# An antibody Fv against the helix and loop surface of SdhE

The binder covered a patch of the FAD assembly factor SdhE from Stenotrophomonas where two helical stretches are joined by a loop. The helices offer a mix of hydrophobic and basic side chains, while the loop presents a glycine, a tyrosine and two glutamates in a row. All structures and binding outcomes described here came from computation, and none was measured.

Target sequence: MDEATELKRIRWRSRRGMRELDRLFDRYLDHAWATAPTAERAVFLRMLDCEDDKLWRWSMGYEECPDVELVALLRKIAAMPA

Starting Fv: VH: QVQLVQSGAEVKKPGSSVKVSCKASGGSLFRHPISWVRQAPGQGLEWMGWINPFFRKLNYAQKFQGRVIITADESSNTAYMELNSLKSEDTAVYYCAKYVMVPSPDDPDSNIGYMTIWGQGTMVTVSS VL: DIVLTQTPLSLPVSLGDQASISCRSSQSVVFSEGDILLHWYLQKPGQSPKLLIYKVSNRASGVPDRFSGSGSGTDFTLKISRVEAEDLGVYFCSQETPDMIVTFGAGTKLELK

A model of the two together, with the target as the first chain:
């Protein structure tokens, strides 16, 4: 499977219908995915498996995320341009 | 133990703006949300919004959208709330409140923040 | 928006009385995993509010066990088994939504008869 086809599948998987989560995922896919290490890509795919309410509360800092790698990724995404 | 100290009381004219500061000591303000809550004389509590500077997130109450600006400055360990286009009904005590993450005894995987640490309040009086 | 309706608005008591305060939400709001983010605060005269009960029934640190919270759906209750002088003040319920919007009830003033 080529990189372009894989990215299309991941972007489709990232659609939650929640505007802020969709923007969060698009920010990473637009700015970081292409050059991200395999380990970071794995963390992003794990983020896509989280429940929307949990991910939203973690991304707001309203609830403490127990996964330190997800916290680091959420922080990195927060610093990316819109 | 974190303490929040707010700026002093202010008297303002209608149509002007106020900026209230909330400085933390004994710990960082930066990781967890800070809410702003006001209380008009003899009235209840009214949530205005919150900021999480670590994740660069904001949420404003609909009533204040367009009039309130909440910011934070990590270097001074201070949060700010600015309210524009002041009206007499904006006369209130303005509180900042820091969220503290608390493990739930009933759900050990749930580490949710609650408004636990409150500043002393800042009286803002709007009068002509 | 969620509206929280507290009853009564004023609750005169004698010291040692049992007290019960109601908070009704205009909507049932349940987060994933069943969490209900309904909280109770006490504001003593001239002081900032203090967290008393979080997530319906959990006492905050330092809160005596004479305070208890209960409820589900849209109906929630704070009970004080024996009122002490330090319990006097205004009690607020609050609720948080999945949009992370915070709403407060109007308050219940617990005061001496």
């Amino acid at each position: 499977m080529d990189e372009a086809t894989e990215l299309k599948r991941i972007r489709w998987r990232s659609r939650r219908g929640m505007r802020e989560l969709d923007r969060l995922f698009d920010r990473y896919l637009d700015h970081a995915w292409a050059t991200a290490p395999t380990a970071e890509r794995a963390v992003f795919l794990r983020m896509l498996d989280c429940e929307d309410d949990k991910l939203w509360r973690w991304s707001m800092g309203y609830e403490e995320c127990p996964d330190v790698e997800l916290v680091a990724l959420l922080r990195k995404i927060a610093a990316m341009p819109a | 133990q974190v303490q929040l100290v707010q700026s002093g009381a202010e008297v303002k004219k209608p149509g002007s703006s106020v900026k209230v500061s909330c400085k933390a000591s004994g710990g960082s303000l930066f990781r967890h949300p800070i809410s702003w809550v006001r209380q008009a004389p003899g009235q209840g509590l009214e949530w205005m919004g919150w900021i999480n500077p670590f994740f660069r997130k904001l949420n404003y109450a609909q009533k204040f959208q367009g009039r309130v600006i909440i910011t934070a400055d990590e270097s001074s360990n201070t949060a700010y709330m600015e309210l524009n286009s002041l009206k007499s009904e904006d006369t209130a005590v303005y509180y900042c409140a820091k969220y503290v993450m608390v493990p739930s005894p009933d759900d050990p995987d749930s580490n949710i923040g609650y408004m636990t640490i409150w500043g002393q309040g800042t009286m803002v009086t709007v009068s002509s | 928006d969620i509206v929280l309706t507290q009853t009564p608005l004023s609750l005169p008591v004698s010291l040692g009385d049992q007290a019960s305060i109601s908070c009704r939400s205009s909507q049932s709001v349940v987060f994933s995993e069943g969490d209900i983010l309904l909280h109770w605060y006490l504001q003593k005269p001239g002081q900032s509010p203090k967290l008393l009960i979080y997530k319906v029934s959990n006492r905050a640190s330092g809160v005596p066990d004479r305070f208890s919270g209960s409820g589900s759906g849209t109906d929630f209750t704070l009970k004080i088994s024996r009122v002490e002088a330090e319990d006097l003040g205004v009690y607020f319920c609050s609720q948080e939504t999945p949009d992370m919007i915070v709403t407060f009830g109007a308050g219940t003033k617990l005061e001496l008869k």

Binder residues carry H: for the heavy chain or L: for the light chain, and are numbered sequentially along each chain. Residues without a prefix belong to the target. Each round altered the current lead, meaning the best design so far, and was judged against it.

In the starting model, CDR-H2 lay against Met60, Gly61, Leu74 and Arg75, and CDR-H3 ran along Tyr62, Glu63 and Glu64. The light chain reached Tyr62 and the helix bearing Lys54, Trp56 and Arg57.

## CDR-H1 and CDR-L1

Round 1 combined H:P33G/L:F31M, and predicted binding was greatly reduced. H:Pro33 had rested on Gly61 and L:Phe31 on Arg57, but the variant could not be placed reliably on the target. Glycine removes the packing surface and rigidity of proline, while methionine lacks the flat ring that suits an arginine neighbour. Either loss could have mattered, and neither replacement was kept.

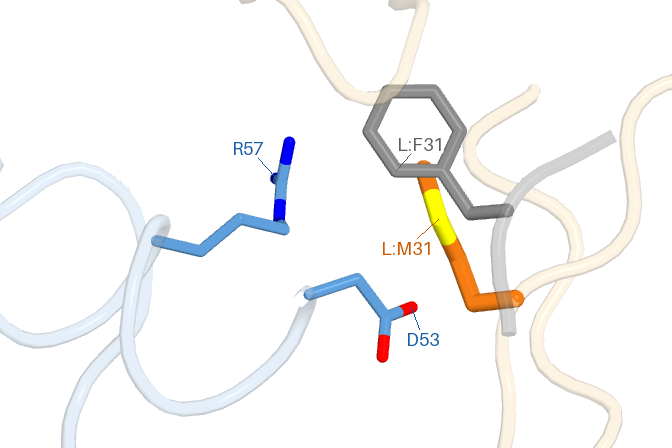
L:F31M beside Asp53 and Arg57, with the old side chain in gray, the new one in orange and target residues in blue. Throughout, dashed lines are the polar contacts of just the one model drawn; the text follows the consensus of the predictions, so the two can differ.

Round 2 tried H:F30N, which improved predicted binding. Neither side chain at this CDR-H1 position made a lasting contact with the target, so the effect was probably indirect. Elsewhere, H:Phe54 gained packing on Val71, H:Arg56 reached Ala78, and the framework residue H:Glu74 formed a salt bridge with Arg75. Contacts from H:Lys57 to Met60, L:Ser32 to Asp53 and L:Met100 to Arg57 dropped away. The variant became the current lead.

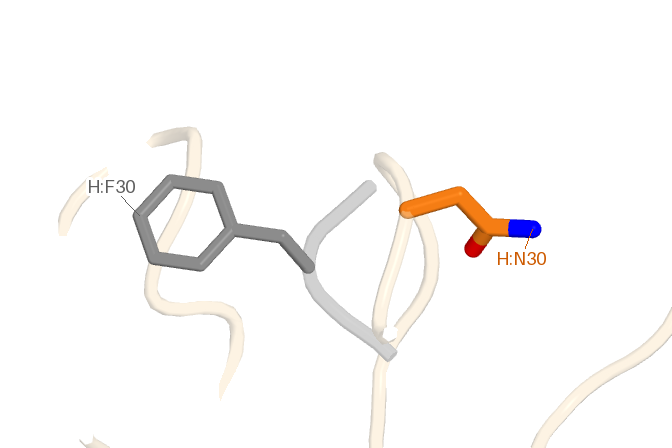
H:F30N, with the old binder laid onto the new pose and no target residue near enough to draw.

## CDR-H3 along the acidic loop

With H:N111R in round 3, predicted binding was improved. The asparagine had held Glu64 through a hydrogen bond between their backbones. Arginine preserved that bond and added packing and a salt bridge, as suits a long, positive side chain beside a glutamate. These gains apparently outweighed the loss of the links from H:Arg31 and H:His32 to Glu64 and from L:Glu33 to Arg57. The replacement was carried forward.

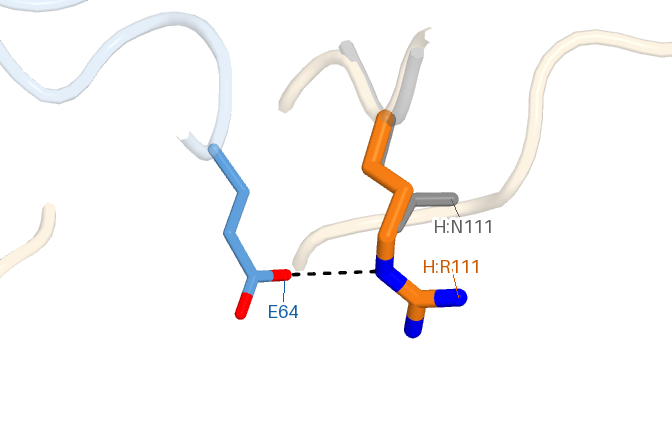
H:N111R with the target's Glu64.

Round 4 paired H:S28N/H:I112L and sharply reduced predicted binding. Position H:28, in CDR-H1, had no steady contact before or after, and leucine at H:112 lay against Glu63 as isoleucine had. L:Ser32 lost a hydrogen bond to Arg57, while contacts with Lys54, Trp56 and Met60 appeared elsewhere. These shifts did not explain so large a drop, and the pair was set aside.

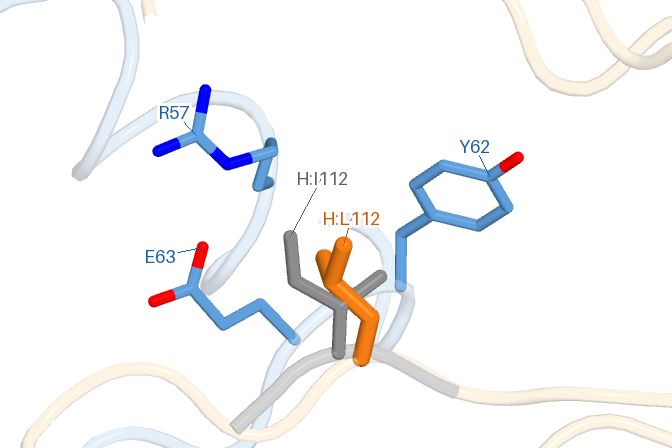
H:I112L among Arg57, Tyr62 and Glu63.

Round 5 introduced H:S110Y, and predicted binding was reduced. Serine had formed a hydrogen bond with Glu63, whereas tyrosine only grazed Glu63 and Lys54. H:Ile112 also lost its packing on Glu63, although the backbone of H:Pro53 gained a hydrogen bond to Arg75. The ring probably carried the hydroxyl too far out to serve the same partner. Serine stayed.

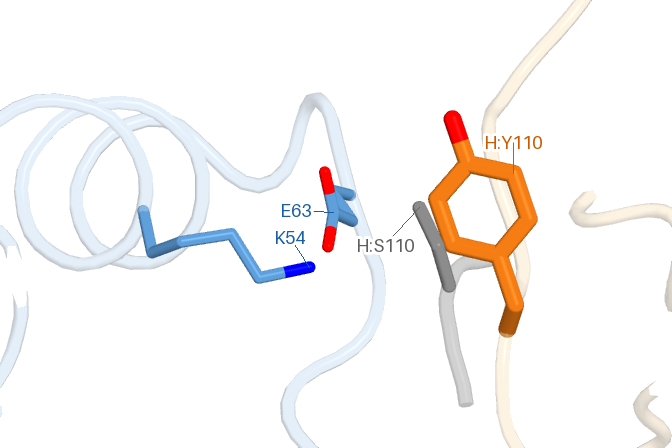
H:S110Y with Lys54 and Glu63.

## CDR-L3 at Trp56 and Tyr62

In round 6, L:P98Y left predicted binding essentially unchanged. Proline had only brushed Trp56 and Met60, while tyrosine packed against Trp56 and made a backbone hydrogen bond to it. Nearby, Tyr62 gained H:Ile112 as a packing partner and lost L:Phe31. The closer contact brought no clear benefit, so the current lead kept its proline.

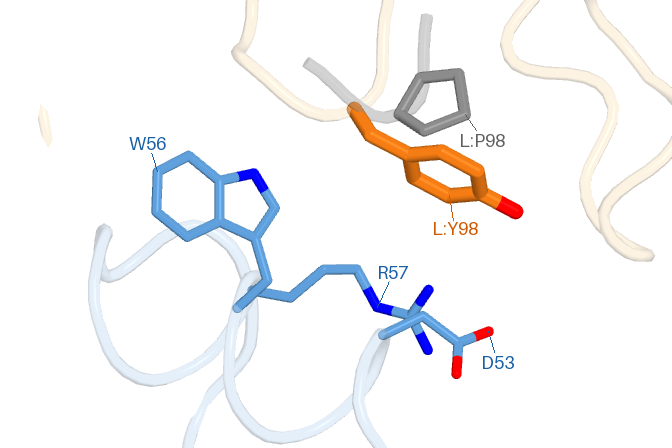
L:P98Y near Asp53, Trp56 and Arg57.

Round 7 shortened an acidic side chain with L:E96D, and predicted binding was greatly reduced. Aspartate retained the hydrogen bond to Tyr62 and also packed against it. The losses lay in the heavy chain, where H:His32 let go of the Gly61 backbone, H:Arg56 of Ala79 and H:Glu74 of Arg75. Reaching Tyr62 with a shorter side chain may have shifted the Fv in this background. Glutamate remained in the current lead.

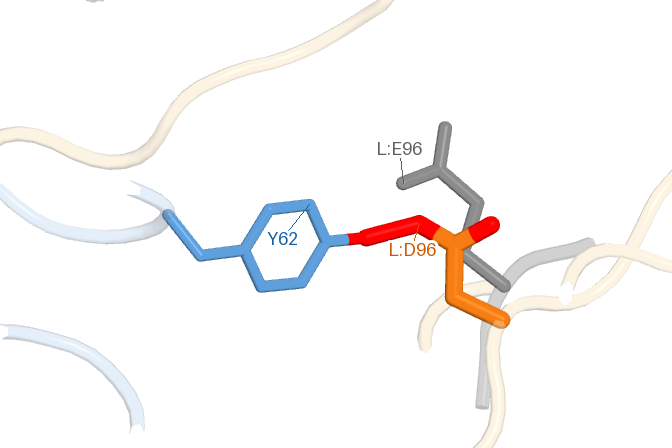
L:E96D beside Tyr62.

## The heavy-chain loops around Gly61 and Tyr62

Round 8 tested H:R31H/H:F55R, which reduced predicted binding by a wide margin. H:Arg31 had been only lightly in touch with Gly61 and Val71, but H:Phe55 had nestled among Ser59, Gly61, Val71, Leu74 and Arg75. The variant gave no dependable pose and was dropped. Putting a positive charge into a largely hydrophobic site beside Arg75 was a plausible cause, though the replacements were not tested separately.

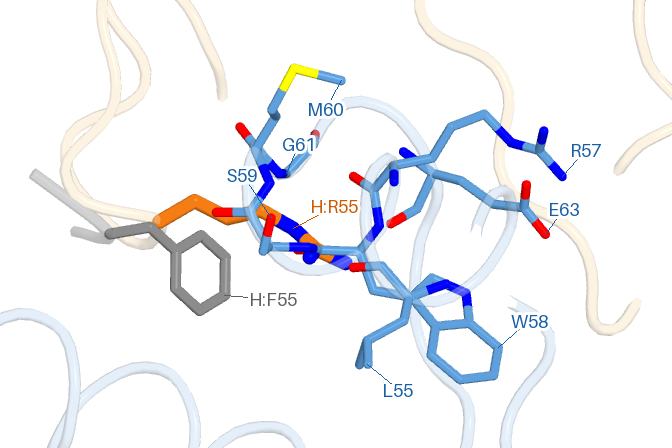
H:F55R, with the variant laid onto the earlier design's pose, beside Leu55, Arg57, Trp58, Ser59, Met60, Gly61 and Glu63.

Round 9 brought together H:M101R/H:G113L/L:E96D, and predicted binding was improved. H:Met101 had spread over Tyr62, Glu63 and Glu64, whereas arginine packed against Glu64 alone. At H:113, glycine's backbone hydrogen bond with Tyr62 gave way to leucine packing on Tyr62 and Glu63. L:Asp96 again kept the hydrogen bond to Tyr62 and added packing. H:His32 gained contact with Glu64 and H:Pro33 with Tyr62, while hydrogen bonds to the Met60 and Gly61 backbones and packing on Ser59 were lost.

Since L:E96D alone had fared badly on the same lead, one or both heavy-chain replacements probably offset or accommodated it, perhaps by repacking around Tyr62. All three were carried forward.

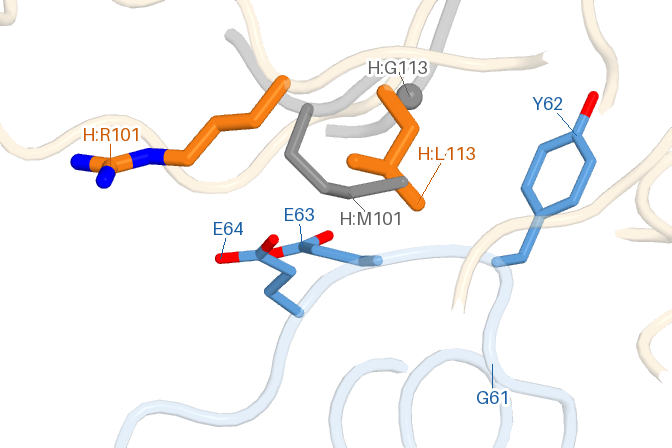
H:M101R and H:G113L along Gly61, Tyr62, Glu63 and Glu64.

## CDR-L3 and CDR-H3 from Trp56 to Glu63

Round 10 applied L:P98Y to this new lead, where it reduced predicted binding. Tyrosine, like proline, made only glancing contact with Trp56, without the packing seen in round 6. The contacts offered no explanation for the decline, and proline was retained.

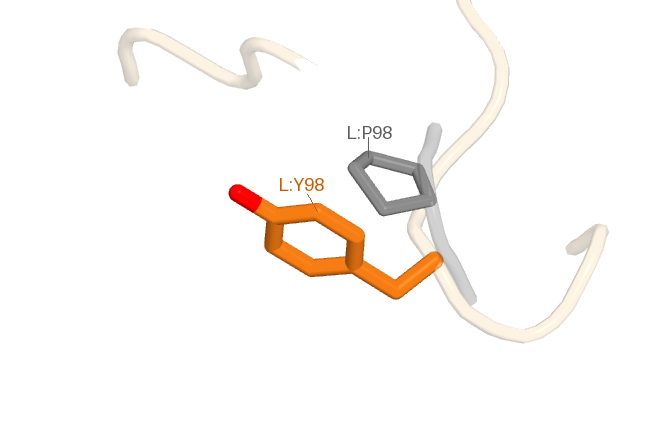
L:P98Y, with no target residue close enough to be shown.

After H:I112L alone in round 11, predicted binding was about unchanged. Leucine settled against Glu63, which isoleucine by now scarcely reached. Moving the branch point of this hydrophobic side chain seemed to matter little by itself, and the current lead stood.

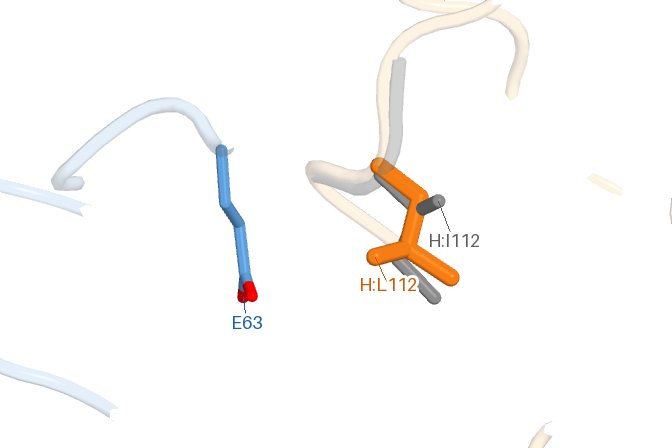
H:I112L next to Glu63.

Round 12 enlarged an aromatic ring with H:Y99W, and predicted binding was reduced. Both rings packed against Tyr62. With tryptophan, however, H:Asn52 moved its hydrogen bond from the backbone of Gly61 to that of Met60, L:Met100 lost Trp56, and H:Arg101 gained a salt bridge with Glu64. The larger ring may have nudged the surrounding interface out of place. Tyrosine was kept.

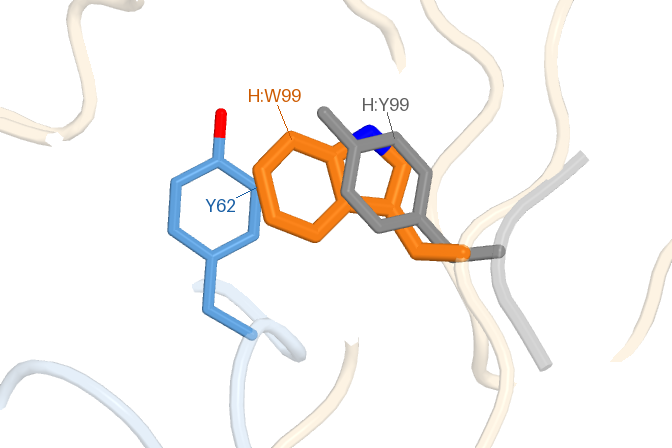
H:Y99W against Tyr62.

## CDR-H2 on the helices and CDR-H3 on the loop

Round 13 made the replacements H:F55L/H:R111G/L:D96E, and predicted binding was strongly reduced. H:Phe55 had packed against Gly61, Val71 and Leu74, but leucine merely skimmed Ser59, Met60 and Gly61. Glycine at H:111 kept the backbone bond to Glu64 while giving up the salt bridge and the packing on Glu64 and Pro66. L:Glu96 contacted Tyr62 as aspartate had. H:Arg101 picked up a salt bridge to Glu64, and L:Glu33 lost its packing on Lys54. Trimming two well-engaged side chains was a likely cause, but their shares could not be separated, and nothing was kept.

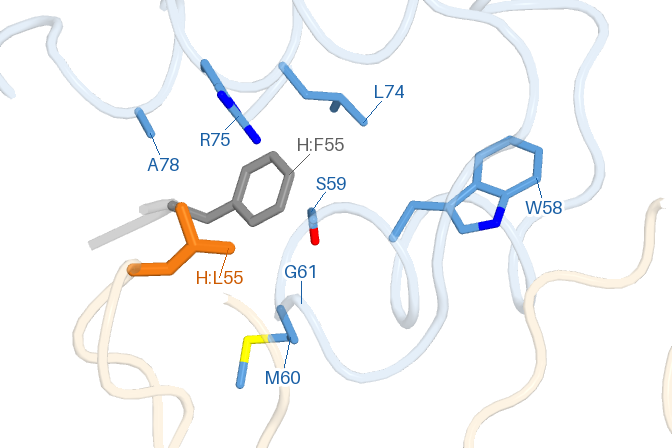
H:F55L with Trp58, Ser59, Met60, Gly61, Leu74, Arg75 and Ala78.

In round 14, H:F55W/H:I112V reduced predicted binding. Tryptophan kept the partners of phenylalanine and added Met60 and Arg75, while valine at H:112 remained at the fringe of Glu63. Hydrogen bonds to Tyr62 and Asp53 appeared elsewhere, but H:Pro33 came off Gly61, H:Phe54 off Val71 and H:Arg56 off Ala79. The bulkier ring may have gained its contacts at its neighbours' expense, although valine could also have contributed. The current lead stayed as it was.

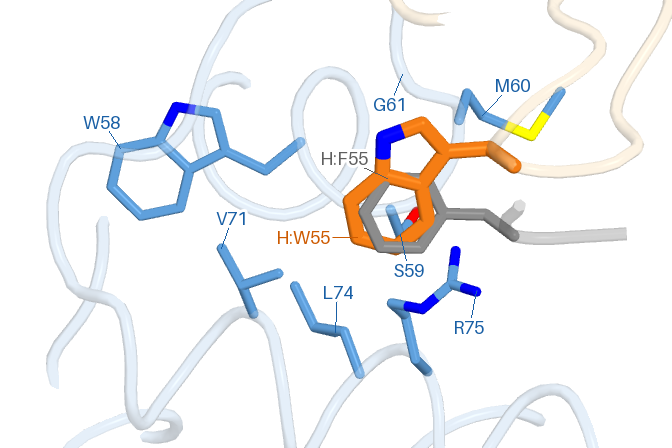
H:F55W with Trp58, Ser59, Met60, Gly61, Val71, Leu74 and Arg75.

With H:L113P in round 15, predicted binding was reduced. Proline still lay against Tyr62 but lacked leucine's contact with Glu63. H:Ile112 took up packing on Glu63 and H:Arg101 formed a salt bridge with Glu64, evidently without making up the difference. Proline's shorter reach or its constrained backbone may have been responsible, and leucine stayed.

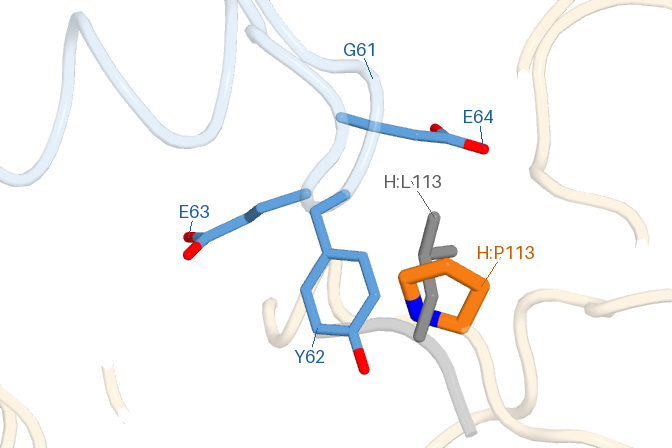
H:L113P along Gly61, Tyr62, Glu63 and Glu64.

Round 16 joined H:P53A/H:I112L, and predicted binding was improved. Neither proline nor alanine at H:53 held a steady contact, while leucine at H:112 again turned a marginal touch on Glu63 into packing. Tyr62 gained a hydrogen bond from H:Tyr99 and packing from L:Phe31, as L:Ser32 lost a hydrogen bond to Asp53 and L:Glu33 its packing on Lys54. Because H:I112L alone had been neutral on the same lead, the gain appeared to need H:P53A, by itself or in concert with the leucine. Alanine may have let CDR-H2 relax. Both replacements were kept.

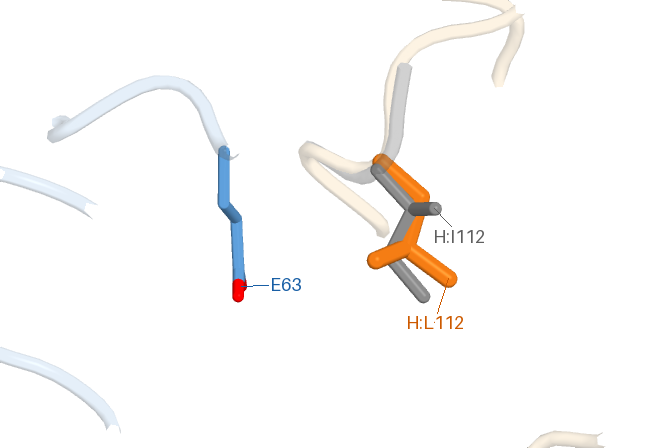
H:I112L with the target's Glu63.

## The interface as a whole

The design from round 16 was the best overall, with predicted binding greatly improved over the start and a confidently modelled interface. It carried H:F30N/H:P53A/H:M101R/H:N111R/H:I112L/H:G113L/L:E96D.

Final Fv: VH: QVQLVQSGAEVKKPGSSVKVSCKASGGSLNRHPISWVRQAPGQGLEWMGWINAFFRKLNYAQKFQGRVIITADESSNTAYMELNSLKSEDTAVYYCAKYVRVPSPDDPDSRLLYMTIWGQGTMVTVSS VL: DIVLTQTPLSLPVSLGDQASISCRSSQSVVFSEGDILLHWYLQKPGQSPKLLIYKVSNRASGVPDRFSGSGSGTDFTLKISRVEAEDLGVYFCSQDTPDMIVTFGAGTKLELK

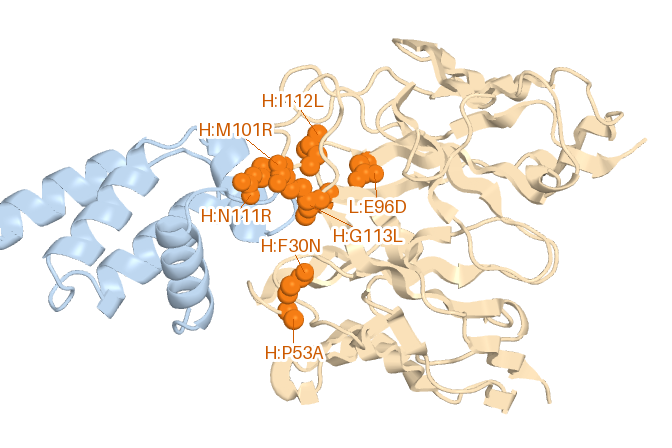
The whole final complex, with the target in pale blue, the binder in pale orange and side chains that differ from the start as orange spheres.

## What this surface wants from a binder

The predictions favored enclosing Tyr62 with both chains. H:Pro33, H:Trp50, H:Tyr99, H:Leu113, L:Phe31 and L:Met100 supplied aromatic and aliphatic packing, and H:Tyr99 and L:Asp96 supplied hydrogen bonds. Aspartate at L:96 was favored only in the company of H:Arg101 and H:Leu113, so these positions are best treated as a set.

Along the acidic loop, the models preferred long, positive side chains near Glu64, with the clearest evidence for arginine at H:111. Beside Glu63, the best design had leucines at H:112 and H:113, and serine at H:110 was preferred to tyrosine. On the helical side, the predictions favored phenylalanine at H:55 against Gly61 and Leu74, supported by H:Phe54 on Val71 and Arg75 and by the acidic H:Glu74 opposite Arg75. Variants with arginine, leucine or tryptophan at H:55 all lost ground, although each carried other replacements.

The predictions argued against larger rings at H:99 and L:98, proline at H:113, and the pairs H:P33G/L:F31M and H:S28N/H:I112L. They also favored asparagine at H:30 and, alongside H:Leu112, alanine at H:53, although neither held the target directly. Added contact at a replaced residue was an unreliable guide to predicted binding, so each replacement is best judged together with what its neighbours gain and lose.